User: The target is a putative tRNA (cytidine(34)-2'-O)-methyltransferase from the PVC group of bacteria. What is its binding site like?

Target: MNVSLVLVHPEIPHNTGAIGRVCVALDMRLHLIQPLGFNLRDRHLRRAGLDYWEHLDLTLHRSWEQFLETEQPSALCMVSSKGTRSCYDYHFKPGTHIVLGSESGGFPEPLYTTYAGQLVNIPMPGPHARCLNLATAAAIVAYEAFRQLARPNNLEESTA

Starting minibinder: MDDYETLRIAERKIDRVYYLLRNAPDDAKAIIRAGNELSTLMNDLLENNPEVRGIRKYRYVDAEYEKVYEALLDYYDGIGY

The predicted pose of the binder on its target:
């Protein structure tokens, strides 16, 4: 489906490499919003990306504003634990960009303000839950989008 | 800067990462920065001079780097979303 992943200021190369594998597996584009906390040549990014990384459709953007100008996303799914809407209740459309923040700080503060109505969480009902690795979070939301858009008739069939 | 001086700097950066993990585990920004500075140093050293693989000191320091990186990976799994 026509869905992309966006990482805003990613900091840990291992996570970005693993997210790149998810993108290749789902045939999704990956956008990285600079600054990054690491160099794209980092050996741990390459280890996590394996041979998938070379098939990845990757774009770097100098800023969030340049990303918006260049890509003009039709919808933004802003993944954050501060969101009250579950990713399972979010309605994914072709052209949606799934956006995740940095590992240590989430989104820059202006993005929380500007996109408050577009924040989407991942439910963590376990009594000992604290947080999820960024690559795990990205995969959960990307595969929910895949479930909705690649197999829409499964939801319709199950309600019959 | 020669390869041995770079390796001595790398050893100090390895020690810094262990120090932060033990003494300031709630400072994710500092730990991530320290880990990435170490990774950049080791990556640049190898890319700029692949012959360092033949140096005993390099092999020792690189092995110690991989150990601290395993500790970093465990730490990184607990932060993010």
């Amino acid at each position: 489906m026509n869905v992309s992943l966006v990482l805003v200021h990613p900091e840990i190369p291992h996570n970005t490499g693993a997210i790149g594998r998810v993108c290749v597996a789902l045939d999704m584009r990956l956008h990285l919003i600079q600054p990054l906390g690491f160099n794209l040549r980092d050996r741990h990014l390459r280890r996590a990306g394996l041979d998938y990384w070379e098939h990845l459709d990757l774009t770097l953007h100098r800023s969030w504003e340049q990303f918006l100008e260049t890509e003009q996303p039709s919808a933004l799914c802003m993944v954050s634990s501060k969101g009250t809407r579950s990713c399972y209740d979010y309605h994914f459309k072709p052209g949606t960009h799934i956006v995740l923040g940095s590992e240590s700080g989430g989104f820059p503060e202006p993005l929380y303000t500007t996109y408050a109505g577009q924040l989407v969480n991942i439910p963590m009902p376990g009594p000992h839950a604290r947080c999820l690795n960024l690559a795990t979070a990205a995969a959960i939301v990307a595969y929910e989008a895949f479930r909705q858009l690649a197999r829409p008739n499964n939801l319709e069939e199950s309600t019959a | 800067m020669d390869d041995y001086e770079t390796l001595r700097i790398a050893e100090r950066k390895i020690d810094r990462v262990y120090y932060l993990l033990r003494n300031a585990p709630d400072d994710a920004k500092a730990i991530i920065r320290a880990g990435n500075e170490l990774s950049t140093l080791m990556n640049d050293l190898l890319e700029n001079n692949p012959e360092v693989r033949g140096i005993r000191k390099y092999r020792y320091v690189d092995a110690e780097y991989e150990k601290v990186y395993e500790a970093l990976l465990d730490y990184y799994d607990g932060i993010g979303y």

Expert: It spans loops and helices, mixing arginines and histidines with acidic and nonpolar residues. Every structure and binding outcome here is computed, not measured.

User: Call the best design so far the template, with each edit made on that binder. What about Asn43 to Thr with Tyr58 to Gln?

Expert: Asn43 hydrogen-bonds to target Asp42, and Tyr58 grazes target Arg43. Predicted binding is weaker. Thr43 only brushes the target and Gln58 makes no lasting contact, so the lost bond may matter.

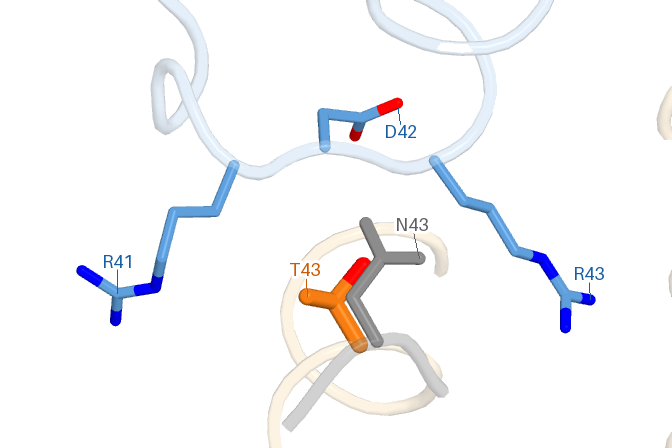
Asn43 to Thr, with the old side chain gray, the new one orange, and target Arg41, Asp42 and Arg43 blue. Only one of the repeated predictions is pictured each time, with dashes for its possible hydrogen bonds; some don't hold up in repeat predictions, and the text doesn't count them.

User: Tyr69 to Val with Gly80 to Ser?

Expert: Tyr69 rests on target His44, and Gly80 shares a backbone hydrogen bond with target Glu103. This design ranks far lower. Val69 still meets His44, but Ser80 trades the bond for contact with target Cys131. Either edit could be responsible.

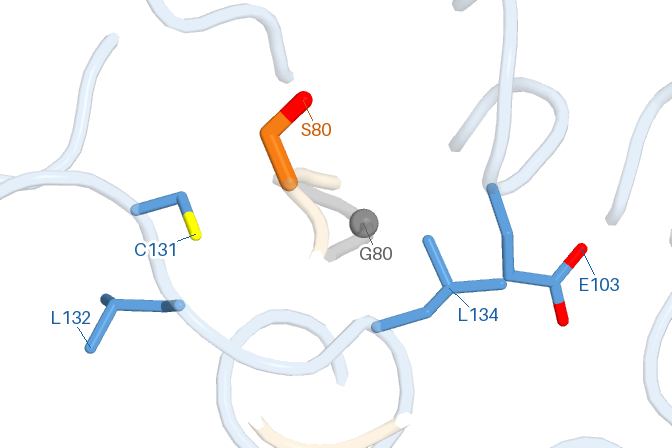
Gly80 to Ser, with target Glu103, Cys131, Leu132 and Leu134.

User: Ser39 to Asn with Tyr76 to Trp?

Expert: Ser39 skims target Asp42 and His44, while Tyr76 lies against target Ile12. Predicted affinity is about the same. Asn39 stays peripheral and Trp76 keeps the Ile12 contact, suggesting either ring serves.

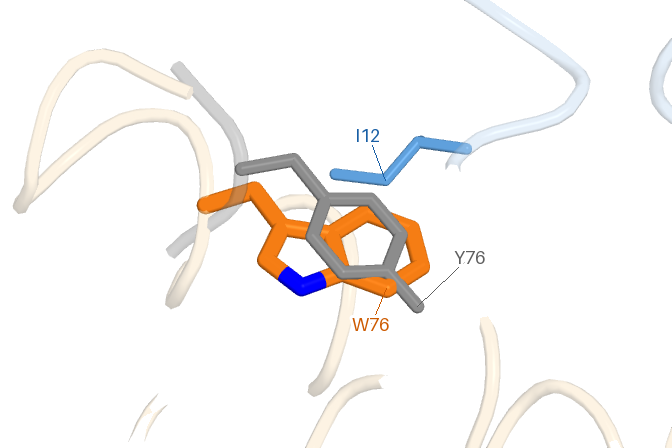
Tyr76 to Trp, with target Ile12.

User: Tyr81 to Leu?

Expert: This terminal tyrosine nestles among target residues including Val79, Ile122 and Leu132. The ranking hardly moves. Leu81 settles instead by target Ile12, Glu103 and Asn133, so the tail seems to have alternative resting places.

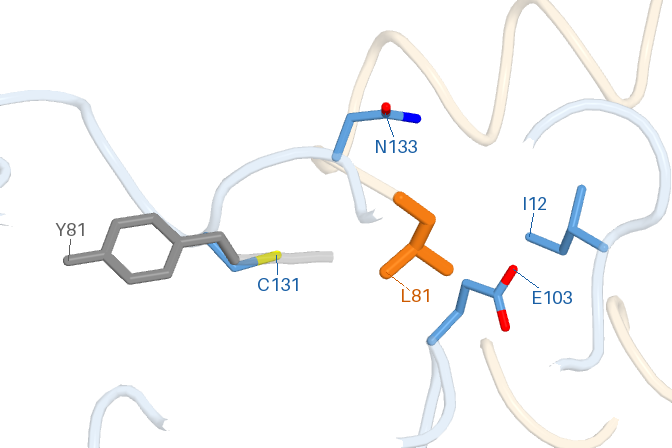
Tyr81 to Leu, the old binder overlaid on the new pose, with target Ile12, Glu103, Cys131 and Asn133.

User: Leu73 to Ile with Ile79 to Ser?

Expert: Leu73 leans on target His14, and Ile79 brushes target Ile12 and the stretch from Cys131 to Leu134. The pair is expected to hurt. Ile73 scarcely reaches His14 and Ser79 leaves Ile12, so looser packing may be the cause.

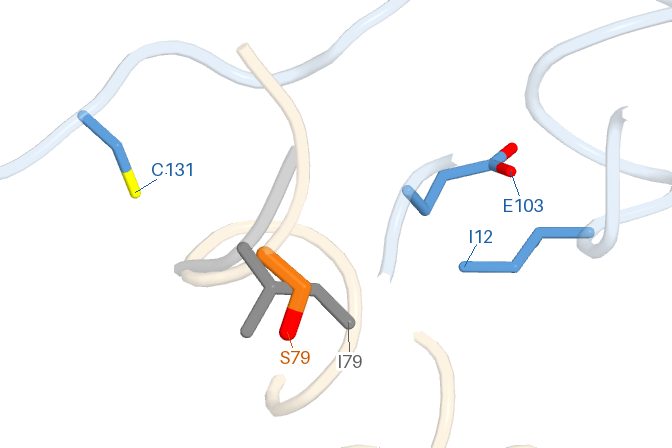
Ile79 to Ser, with target Ile12, Glu103 and Cys131.

User: Glu47 to Asp with Ile79 to Glu?

Expert: Glu47 lies along target Arg41 and forms a salt bridge with it, while Ile79 makes only glancing contacts. Predicted affinity falls. The shorter Asp47 keeps the bridge without the packing, and Glu79 sits near target Glu103. Lost packing or charge repulsion could contribute.

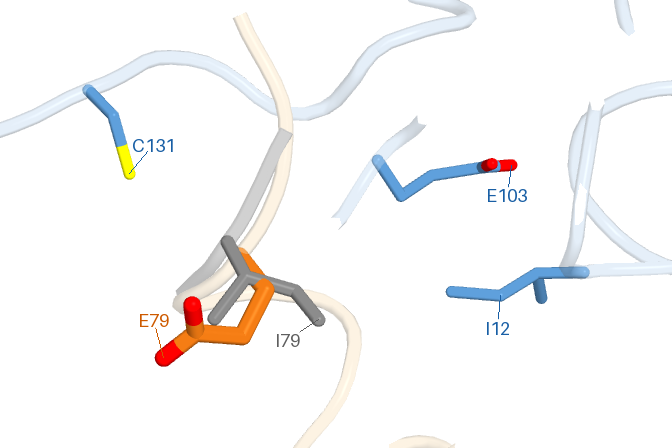
Ile79 to Glu, with target Ile12, Glu103 and Cys131.

User: Asn36 to Arg?

Expert: Asn36 hydrogen-bonds to the backbone of target Glu11 and Gly37. The design is predicted to bind worse. Arg36 bonds to the backbone of target Leu36 instead, and the pose shifts. A short amide probably fits this spot better than a long, charged chain.

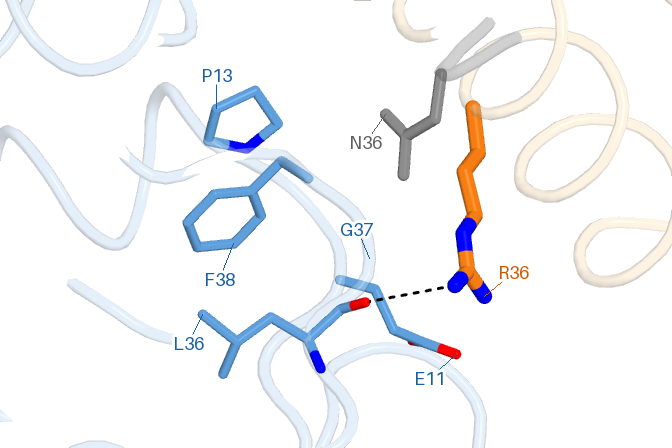
Asn36 to Arg, with target Glu11, Pro13, Leu36, Gly37 and Phe38.

User: Ile32 to Val?

Expert: Ile32 sits against target Glu11, Ile12 and Ser104. Predicted binding holds roughly steady. Val32 retains only Glu11, which suggests the other contacts are dispensable.

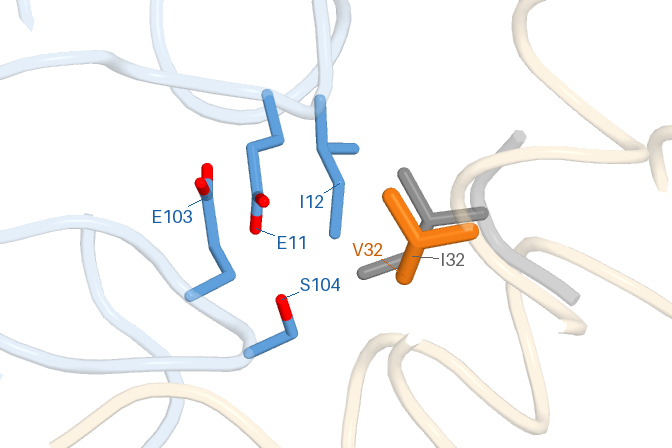
Ile32 to Val, with target Glu11, Ile12, Glu103 and Ser104.

User: Gly80 to Ala?

Expert: Gly80 has that backbone bond to target Glu103. This edit ranks lower. Like serine, alanine loses the bond and meets target Cys131. Glycine allows backbone angles that other residues resist, and the tail may need that freedom.

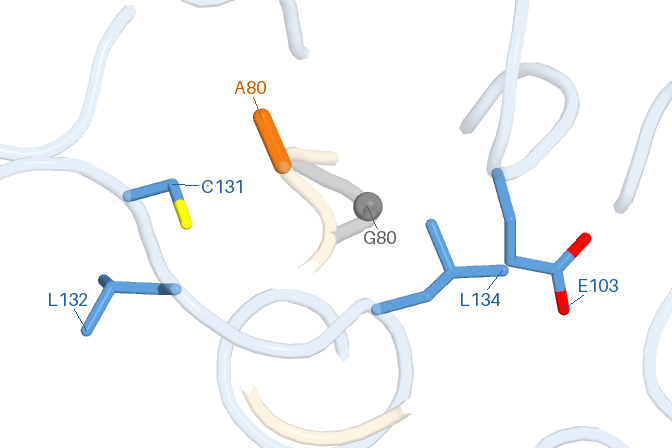
Gly80 to Ala, with target Glu103, Cys131, Leu132 and Leu134.

User: Tyr65 to Gln with Tyr76 to Arg?

Expert: Tyr65 presses on target Arg43 and His44, hydrogen-bonding to the latter, and Tyr76 covers target Ile12. Predicted binding is far weaker. The modelled pose is too uncertain to read contacts from. Losing both rings may remove too much packing, but their shares are unknown.

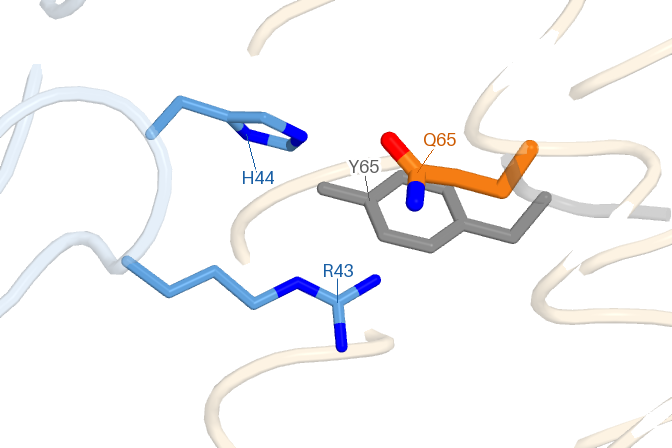
Tyr65 to Gln, with target Arg43 and His44.

User: Glu47 to Gln with Tyr69 to Phe?

Expert: Glu47 pairs with target Arg41, and Tyr69 touches target His44. Predicted affinity falls. Phe69 preserves its contact, whereas neutral Gln47 cannot form the salt bridge, making it the likelier cause.

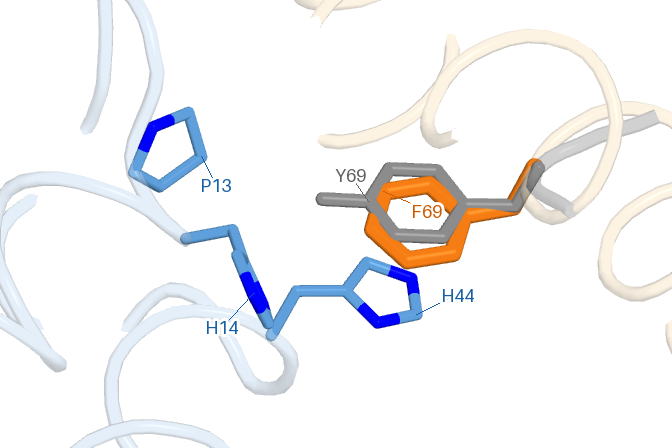
Tyr69 to Phe, with target Pro13, His14 and His44.

User: Tyr65 to Val?

Expert: That replaces the ring lying on target Arg43 and His44. The design ranks about level. Val65 only grazes Arg43, but new hydrogen bonds, including binder Glu66 to target His44, may compensate. The earlier large drop therefore probably involves more than losing this ring.

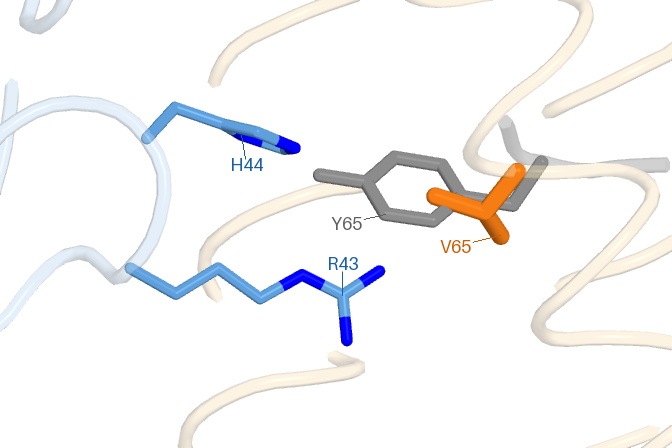
Tyr65 to Val, with target Arg43 and His44.

User: Thr40 to Asp with Gly78 to Asp?

Expert: Thr40 has no consistent partner, and Gly78 skims target Cys131. Predicted binding is stronger, and this becomes the template. Asp78 makes a backbone hydrogen bond with target Arg130, and the binder's tail moves toward target Ile12 and Asn133. Asp40 sits near the like-charged target Asp42, so the tail offers the more plausible explanation, though neither edit is isolated.

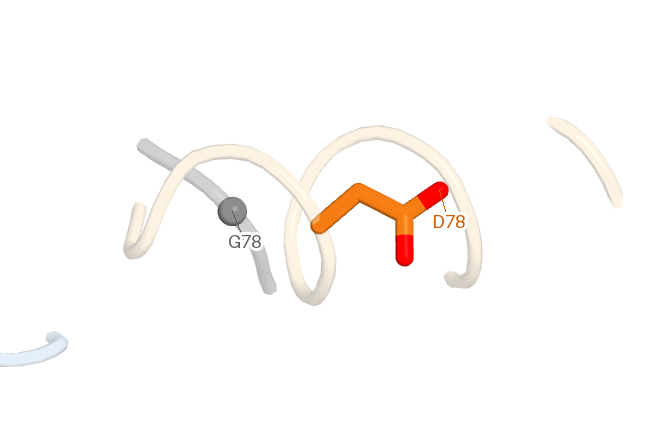
Gly78 to Asp, the old binder overlaid on the new pose, with no target residue near enough to draw.

User: Asn43 to Asp?

Expert: In this template, Asn43 still hydrogen-bonds to target Asp42. Predicted affinity rises, and the edit is kept. Asp43 forms a salt bridge with target Arg43 and bonds to its backbone, apparently outweighing repulsion from target Asp42.

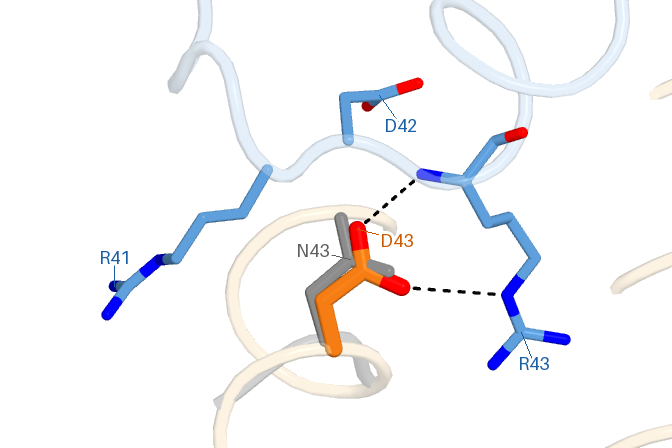
Asn43 to Asp, with target Arg41, Asp42 and Arg43.

User: Asp43 to Asn with Asp78 to Gly?

Expert: Asp43 bridges to target Arg43, while Asp78 now lacks a stable contact. The reversal ranks lower, so both aspartates stay. Asn43 hydrogen-bonds to target Asp42 and Arg43, but the pose shifts and binder Asp44 also loses its bridge to target Arg41. Poorer charge pairing is a likely reason.

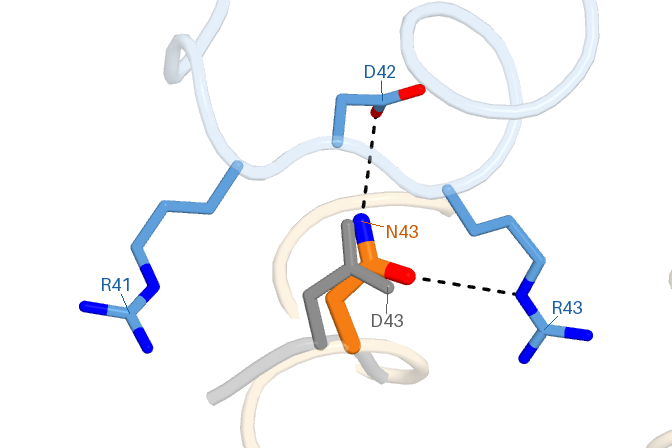
Asp43 to Asn, with target Arg41, Asp42 and Arg43.

User: Ile32 to Phe with Gly80 to Ala?

Expert: Ile32 contacts target Glu11 and Ile12, and Gly80 now bonds to the backbone of target Asn133. The design is predicted to bind far worse. Phe32 adds target Glu103 and Ser104, but Ala80 loses the bond and binder Tyr81 leaves its patch. This fits a need for glycine, although the bulky ring may also cost something.

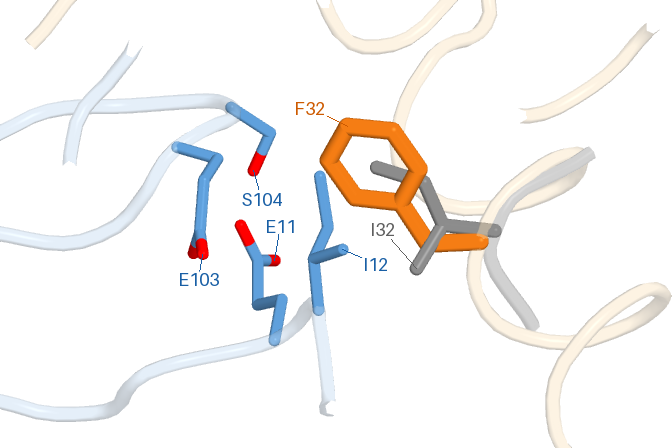
Ile32 to Phe, with target Glu11, Ile12, Glu103 and Ser104.

User: Leu73 to Glu with Ile79 to Leu?

Expert: Leu73 rests against target His14, and Ile79 brushes target Cys131. The pair is expected to help, and both edits enter the template. The new residues touch those same partners only lightly, which doesn't explain the gain. It may be indirect: binder Lys29 gains a salt bridge with target Glu11, and binder Tyr69 now lies against target His14.

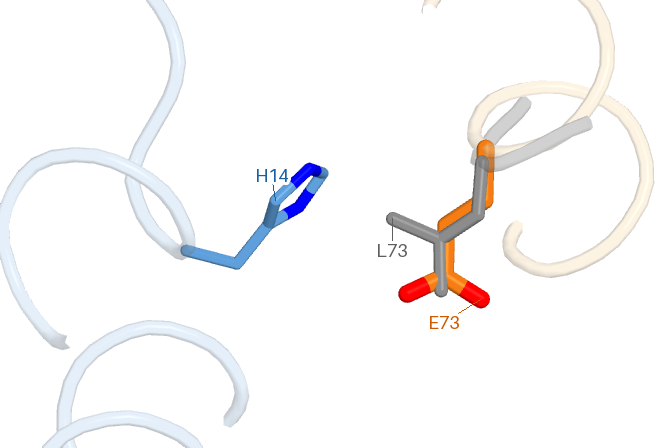
Leu73 to Glu, with target His14.

User: Which design ranks highest overall?

Expert: The one carrying Thr40 to Asp, Asn43 to Asp, Leu73 to Glu, Gly78 to Asp and Ile79 to Leu. It ranks far higher than the start, and its interface is confidently predicted.

Final binder: MDDYETLRIAERKIDRVYYLLRNAPDDAKAIIRAGNELSDLMDDLLENNPEVRGIRKYRYVDAEYEKVYEALEDYYDDLGY

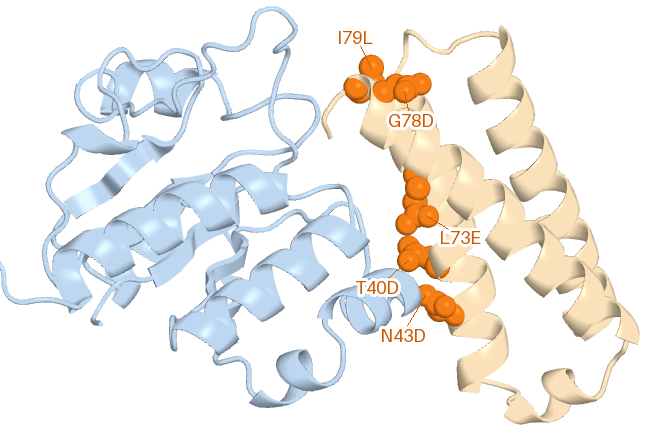
The final complex, with the target pale blue, the binder pale orange and side chains changed from the start as orange spheres.

User: What does this target want from a binder?

Expert: The predictions favor acidic side chains facing its arginines: binder Asp44 and Glu47 at target Arg41, and binder Asp43, Asp62 and Glu66 at target Arg43, with Glu66 also reaching target Arg47. Of these, only Asp43 has its benefit isolated.

They also favor binder Asn36 for bonding to the target backbone, Gly80 in the tail, and a modest nonpolar residue, Ile or Val, at position 32. Rings at binder positions 69 and 76 cover target Ile12, His14 and His44 and seem worth keeping, though that evidence comes from paired edits. Binder positions 65 and 81 tolerate Val and Leu, respectively.

The predictions argue against a side chain at binder position 80, arginine at 36, and replacing the rings at 65 and 76 together with polar residues. Less certainly, they disfavor shortening or neutralizing binder Glu47.